The target is a C-type lectin domain-containing protein from Spiruromorpha, possibly a single domain of it.

Target sequence: MINFKKFSVNGHFNFVDASEICATLPTKYTNYGRKYGQLAQADNIFEWLFLTAMALENDYDEFFMGIRFRKSVGFERTDNLRLRLAPWDIGEPNLKNGNCVVLKIGRNGPAWYIDDCMKRKPIVCRLTNGENLFQIRII

Starting minibinder sequence: RKYLEKLKRLWKEFLDDLEEIEENEPEEKIEEKVSEKTDEFLDDVAEVLKEMIKEIGSNFAKQMLKLIEEER

Every structure and binding outcome here is a computed prediction, and none is an experimental measurement.

The first variant applies Ala61Gly/Gln63Ile to helix 3 of the starting binder, our current lead. Ala61 makes no steady target contact, while Gln63 rests against target Leu85 and Pro87 and hydrogen-bonds to the backbone of target Ala86. Given these mutations, predicted binding stays level. Ile63 keeps the packing but cannot form the side-chain hydrogen bond, and Gly61 has no steady partner. Their separate effects are unknown, and the pair is not kept.

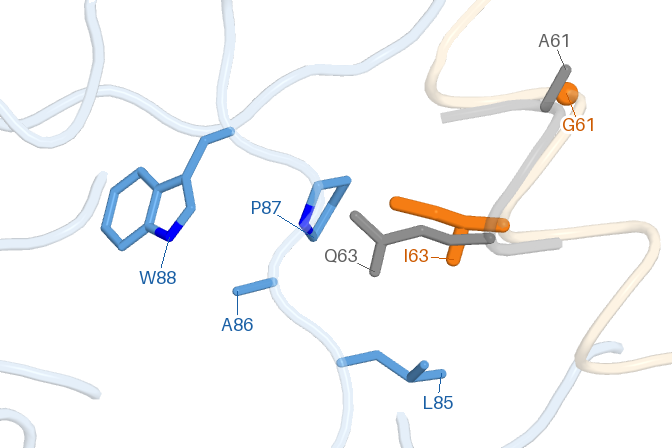
Ala61Gly/Gln63Ile, with old side chains in gray, new in orange, and target Leu85, Ala86, Pro87 and Trp88 in blue. Only one of the repeated predictions is pictured each time, with dashes for its possible hydrogen bonds; the discussion ignores those that don't recur across predictions.

Phe14Tyr adds a hydroxyl to a helix 1 ring that touches target Phe46. Should this mutation be made, recognition of the target is expected to continue essentially unaltered. The tyrosine still meets Phe46, suggesting that either ring serves. The current lead keeps Phe14.

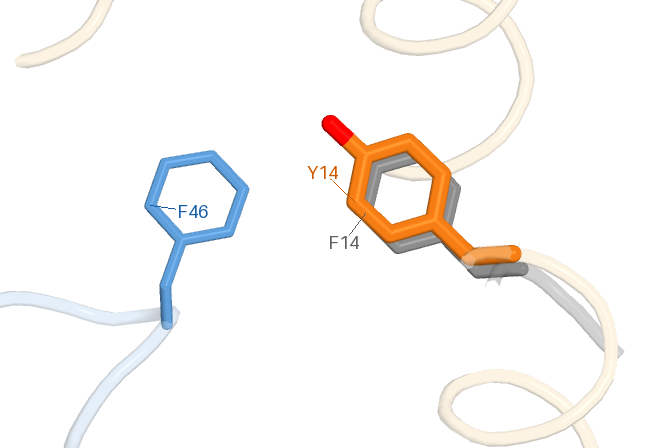
Phe14Tyr beside target Phe46.

Phe41Ala removes a helix 2 ring that lies against target Phe46 and Leu49. Swap in alanine and the design ends up a far weaker binder in the prediction. It can no longer be placed reliably on the target, probably because a methyl group cannot cover this hydrophobic patch. Phe41 stays.

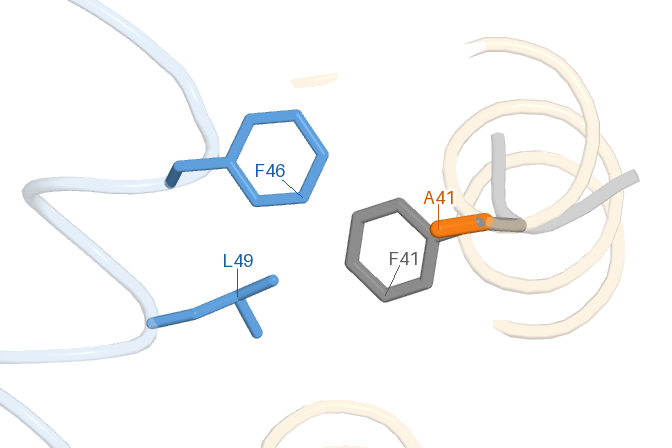
Phe41Ala with target Phe46 and Leu49.

In helix 3, Leu67Ala shortens a side chain that contacts target Asn44, Ile45 and Leu85. With this mutation on the binder, predicted binding is down against the current lead. No dependable bound structure emerges, but a plausible reason is that alanine leaves a gap between those target residues. Leu67 is retained.

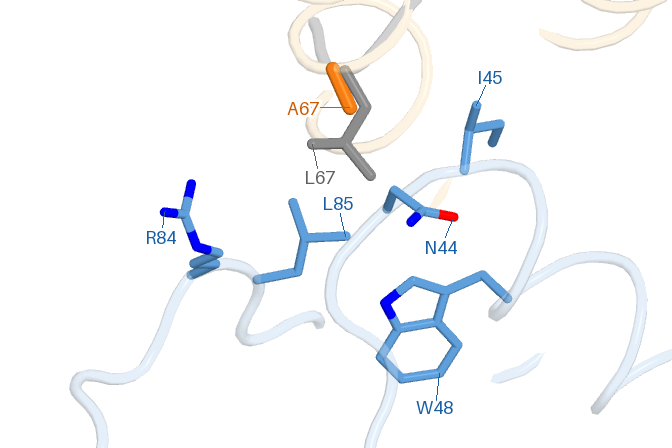
Leu67Ala near target Asn44, Ile45 and Leu85.

Gln63His replaces the glutamine that touches target Leu85 and Pro87 and bonds to the Ala86 backbone. Computed binding, given histidine, holds steady. His63 preserves those interactions and also leans on Ala86. Nearby, binder Leu67 gains contact with target Trp48, while binder Asn59 loses its hydrogen bond to target Trp88. Such gains and losses may cancel, and the current lead stands.

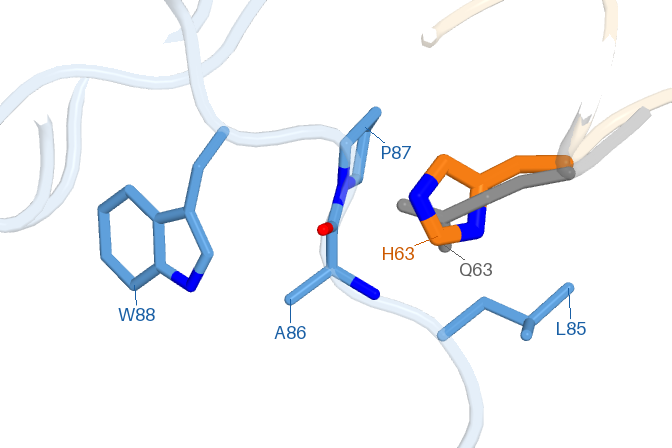
Gln63His alongside target Leu85, Ala86, Pro87 and Trp88.

Met52Asp puts a negative charge in helix 2, where methionine only grazes target Asn108 and Gly109. If it is made, modelled recognition carries on much as before. The aspartate finds no lasting contact, so this position seems to contribute little. The mutation is not adopted.

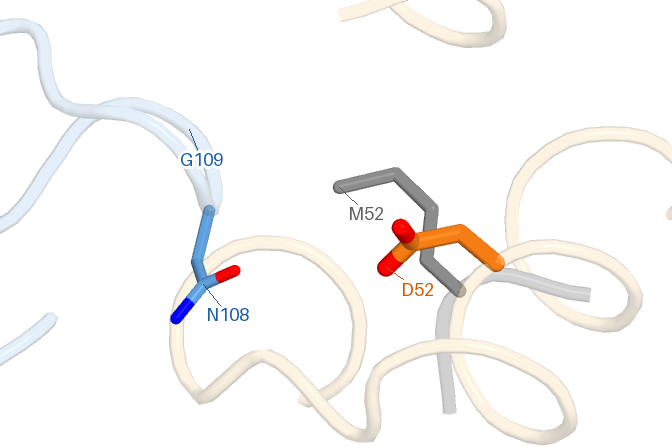
Met52Asp near target Asn108 and Gly109.

Glu5Lys reverses a charge in helix 1, at a residue that just brushes target Leu56. Swap in lysine and the design is predicted to bind much like the current lead. Lys5 does not settle against the target, which probably explains why either charge is tolerated. Glu5 remains.

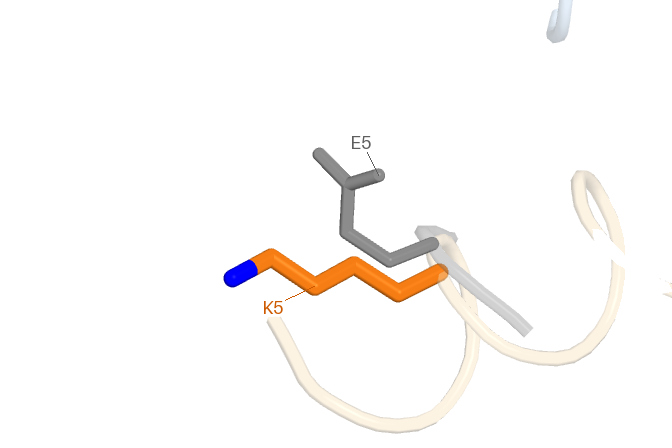
Glu5Lys, with no target residue close enough to be drawn.

Arg1Met/Trp11Val alters the binder's opening loop and helix 1. Arg1 touches target Leu56 and shares a backbone-to-backbone hydrogen bond with target Arg107, while Trp11 contacts target Phe4, Phe46, Leu49 and Phe50. With the pair on the binder, predicted binding is up, and this variant becomes the current lead. Binder Met1 only skims the surface, whereas Val11 sits against target Leu49, Phe50 and Ala53. Binder Phe14 and Leu15 now reach target Phe50 too. The smaller valine may let helix 1 seat more comfortably, but neither mutation is tested alone, so the credit belongs to the pair.

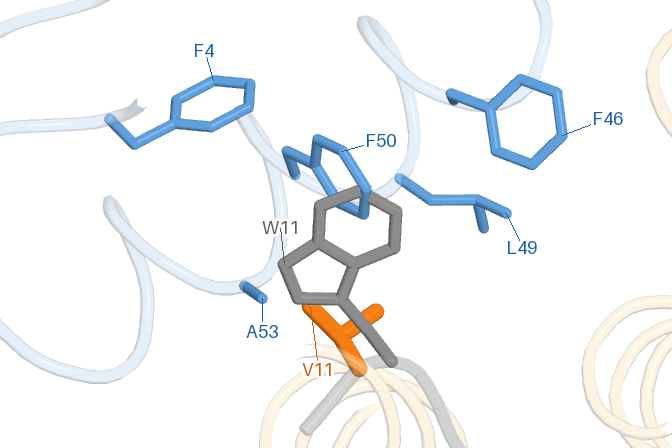
Trp11Val among target Phe4, Phe46, Leu49, Phe50 and Ala53.

Phe60Leu replaces a helix 3 ring that, in the current lead, rests on target Pro110. Given leucine, predicted binding drops sharply. The bound arrangement becomes too uncertain to read contacts from. Aromatic faces pair well with proline rings, and leucine probably lacks the broad, flat surface needed here. Phe60 is kept.

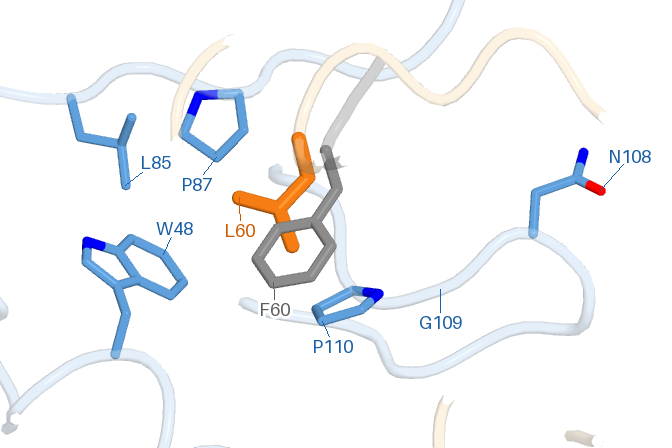
Phe60Leu near target Trp48, Pro87 and Pro110.

Gln63Ile now comes alone, at a glutamine that contacts target Leu85 and Pro87. Should it be made, recognition is predicted to improve, and it joins the current lead. Ile63 lies against target Pro87, and binder Phe60 gains contact with target Gly109. The glutamine already lacked its hydrogen bond to target Ala86 in this background, so a nonpolar replacement may sacrifice little. The earlier level result could reflect either that difference or the accompanying Ala61Gly.

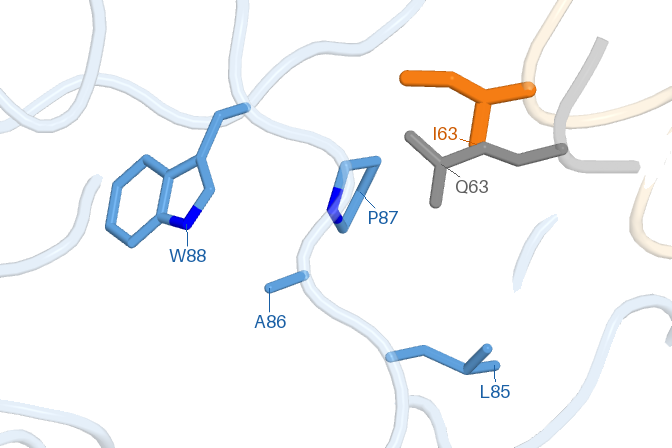
Gln63Ile beside target Leu85, Ala86, Pro87 and Trp88.

Lys8Trp changes a helix 1 lysine that runs along target Ala53, Leu56 and Glu57 and forms a salt bridge with that glutamate. Put in tryptophan and the design ends up a much weaker predicted binder. Trp8 retains only Ala53 as a partner. Lysine likely suits this site because it combines a flexible hydrocarbon stem with a charged tip, which a rigid, neutral ring cannot imitate. Lys8 stays.

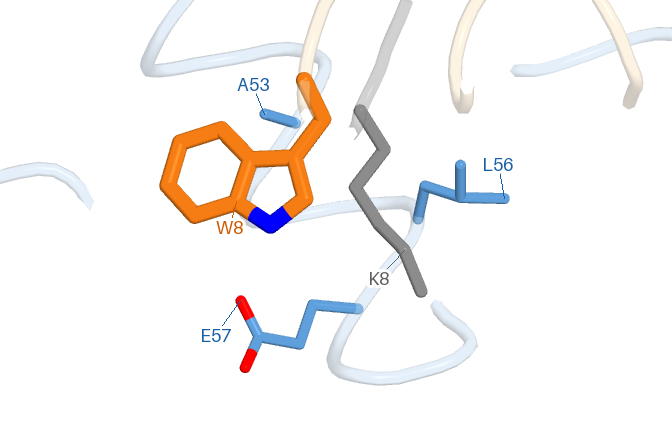
Lys8Trp with target Ala53, Leu56 and Glu57.

Phe41Ile puts a branched aliphatic side chain in place of the ring touching target Phe46 and Leu49. With isoleucine on the binder, computed binding is far below that of the current lead. Ile41 scarcely reaches Phe46 and loses Leu49. Together with the alanine variant, this suggests that the position needs reach and shape as well as hydrophobicity. The mutation is dropped.

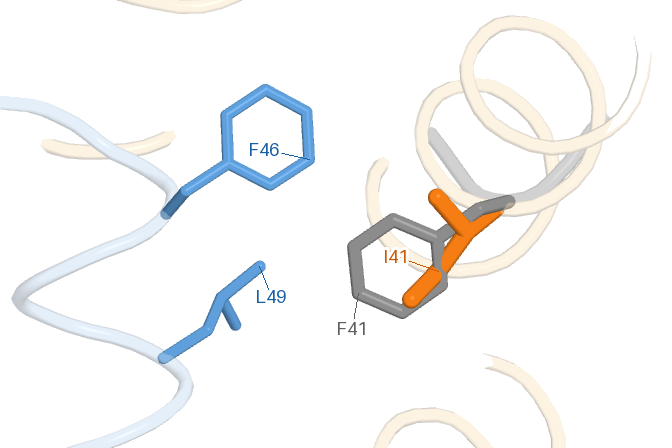
Phe41Ile beside target Phe46 and Leu49.

Arg9Lys/Phe60Leu pairs a conservative change at a helix 1 residue lacking steady target contact with replacement of the ring on target Gly109 and Pro110. Given both, predicted binding falls steeply. The complex cannot be modelled with confidence. Phe60Leu is the likely cause, since it had the same effect alone, and neither mutation is kept.

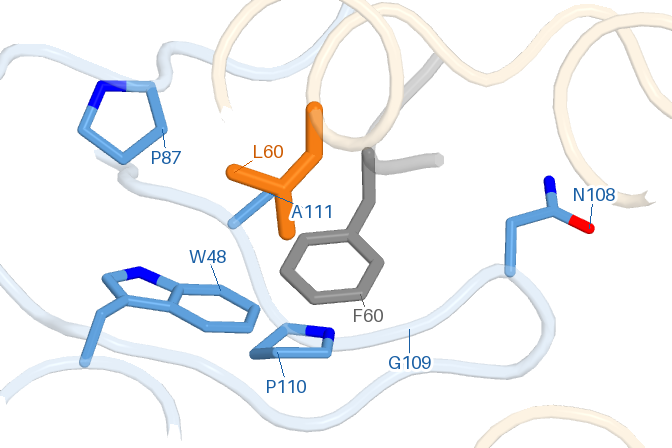
Phe60Leu with target Trp48, Pro87, Gly109 and Pro110.

Met64Phe introduces a ring where helix 3 meets target Ile45 and Trp48. Should it be made, recognition is expected to deteriorate greatly. Phe64 touches the same residues, although binder Glu71 loses target Ile45. The contacts do not explain so large a drop, but flexible methionine may fit a space that a rigid ring strains. Met64 is retained.

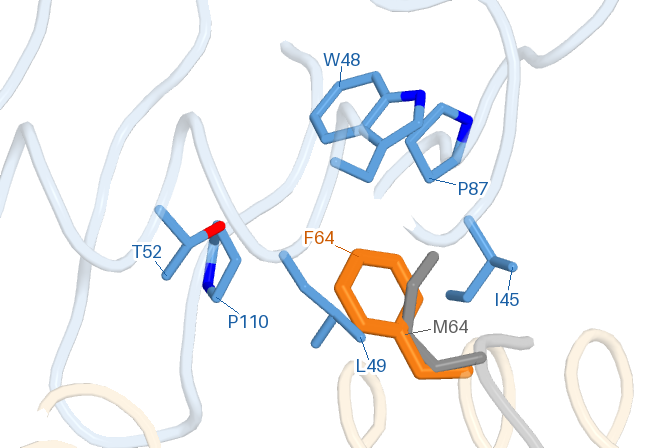
Met64Phe near target Ile45, Trp48 and Leu49.

Phe60Trp enlarges the ring that rests on target Gly109 and Pro110. Swap in tryptophan and the design ends up a far stronger predicted binder, becoming the current lead. Trp60 spans target Trp48, Pro87 and Pro110. Elsewhere, binder Leu4 gains target Pro110, binder Leu42 gains target Ile45, and binder Glu70 forms a salt bridge with target Arg84, though binder Ser58 loses a hydrogen bond to target Asn108. The trend from leucine through phenylalanine to tryptophan suggests that this site rewards a large aromatic surface bridging the target's helix and loops.

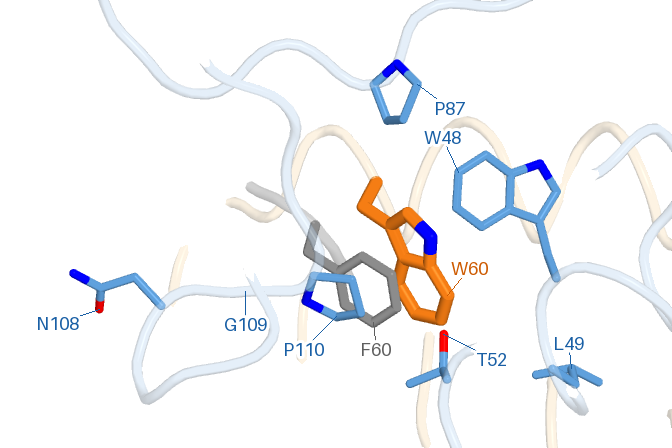
Phe60Trp among target Trp48, Pro87, Gly109 and Pro110.

Leu15Lys/Glu71Ala affects both outer helices of the binder sequence. Leu15 contacts the target's Met1 and Phe50, and Glu71 lies against target Ile45 and Phe46. With this pair on the binder, predicted binding is flat against the current lead. Lys15 touches target Phe4 and Phe50, perhaps using its stem as a stand-in for leucine, while Ala71 hardly meets target Ile45. Binder Lys8 also loses its salt bridge, so loss of that bridge alone may not explain the Lys8Trp result. The pair is not carried forward.

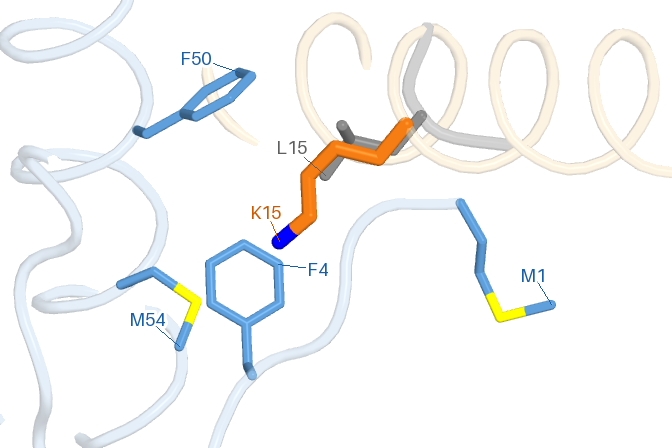
Leu15Lys with target Met1, Phe4, Phe50 and Met54.

Ile63Tyr/Leu67Phe brings aromatic rings into helix 3, where Ile63 now touches target Leu85 and Pro87, and Leu67 touches target Asn44, Ile45 and Leu85. Modelled binding, given the pair, drops heavily. Tyr63 keeps the packing and hydrogen-bonds to the backbone of target Ala86, but Phe67 loses Asn44, and binder Glu70 loses its salt bridge. The added bulk may shift the helix, though neither mutation can be singled out. The current lead is unchanged.

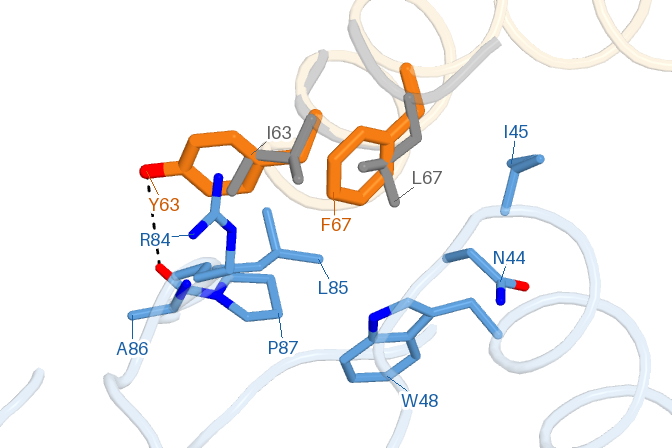
Ile63Tyr/Leu67Phe near target Asn44, Ile45, Leu85, Ala86 and Pro87.

Phe41Trp/Met64Ser enlarges the ring on target Phe46 and Leu49 and shrinks the side chain on target Ile45 and Trp48. If both mutations are made, predicted recognition deteriorates severely. Trp41 keeps its partners and adds target Phe50, while Ser64 makes only glancing contact. A small polar serine may leave a hydrophobic gap, or tryptophan may crowd the interface, and this variant cannot distinguish the two. Both are set aside.

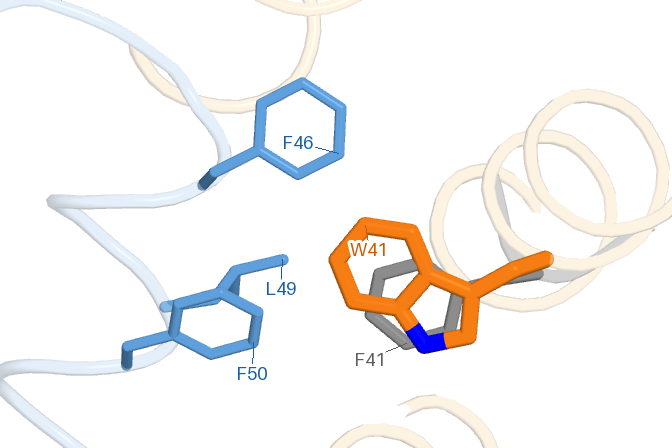
Phe41Trp with target Phe46, Leu49 and Phe50.

Leu67Met offers an unbranched side chain in place of the leucine against target Asn44, Ile45 and Leu85. Swap it in and the design is expected to bind about as well as the current lead. Met67 keeps those neighbors and adds target Trp48, while binder Glu70 loses its salt bridge. A medium-sized nonpolar residue seems sufficient here, and Leu67 remains.

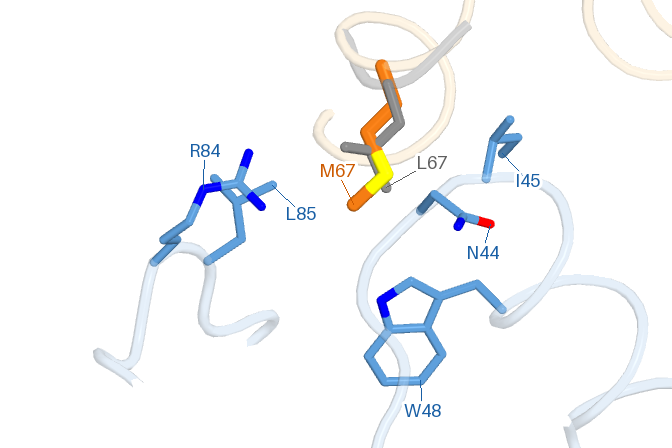
Leu67Met beside target Asn44, Ile45, Trp48 and Leu85.

The best design overall carries Arg1Met/Trp11Val/Phe60Trp/Gln63Ile. It is predicted to bind far better than the starting minibinder, and its interface is modelled with confidence.

Final sequence: MKYLEKLKRLVKEFLDDLEEIEENEPEEKIEEKVSEKTDEFLDDVAEVLKEMIKEIGSNWAKIMLKLIEEER

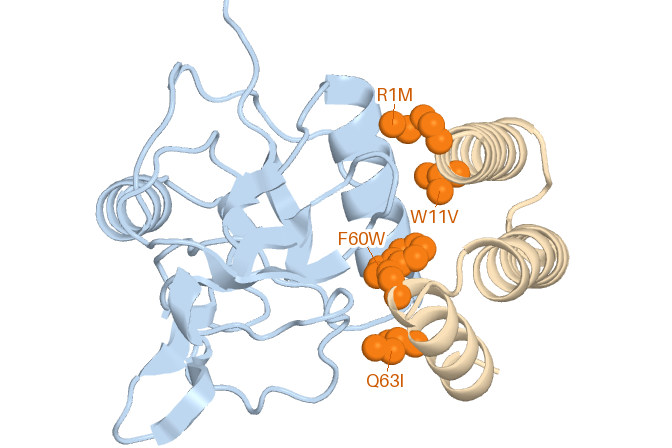
The whole final complex, with the target in pale blue, the binder in pale orange and the side chains that differ from the start as orange spheres.

The predictions favor a binder that covers the target's hydrophobic helical face, around Ile45, Phe46, Trp48, Leu49 and Phe50, and extends onto loop residues Leu85, Pro87 and Pro110. Binder position 60 is best served by a large aromatic side chain, tryptophan above all, and position 41 by phenylalanine. Position 64 favors flexible methionine, and position 67 accepts leucine or methionine. Isoleucine at 63 helps once Arg1Met/Trp11Val is present, while the case for a compact valine at 11 rests on that pair together. At the edges, the final model matches binder Lys8 and Lys12 with target Glu57, and binder Glu70 with target Arg84, although the bridges from Lys8 and Glu70 each disappear in a variant with little predicted cost.

The predictions argue against smaller aliphatic residues at binder positions 41 and 60, alanine at 67, and bulky rings at 8 and 64. They also disfavor Ile63Tyr/Leu67Phe and Phe41Trp/Met64Ser as combinations, while the charge changes at peripheral positions 5 and 52 offer no clear gain. What they reward is hydrophobic side chains matched in size and shape to each site, with added bulk paying off at position 60.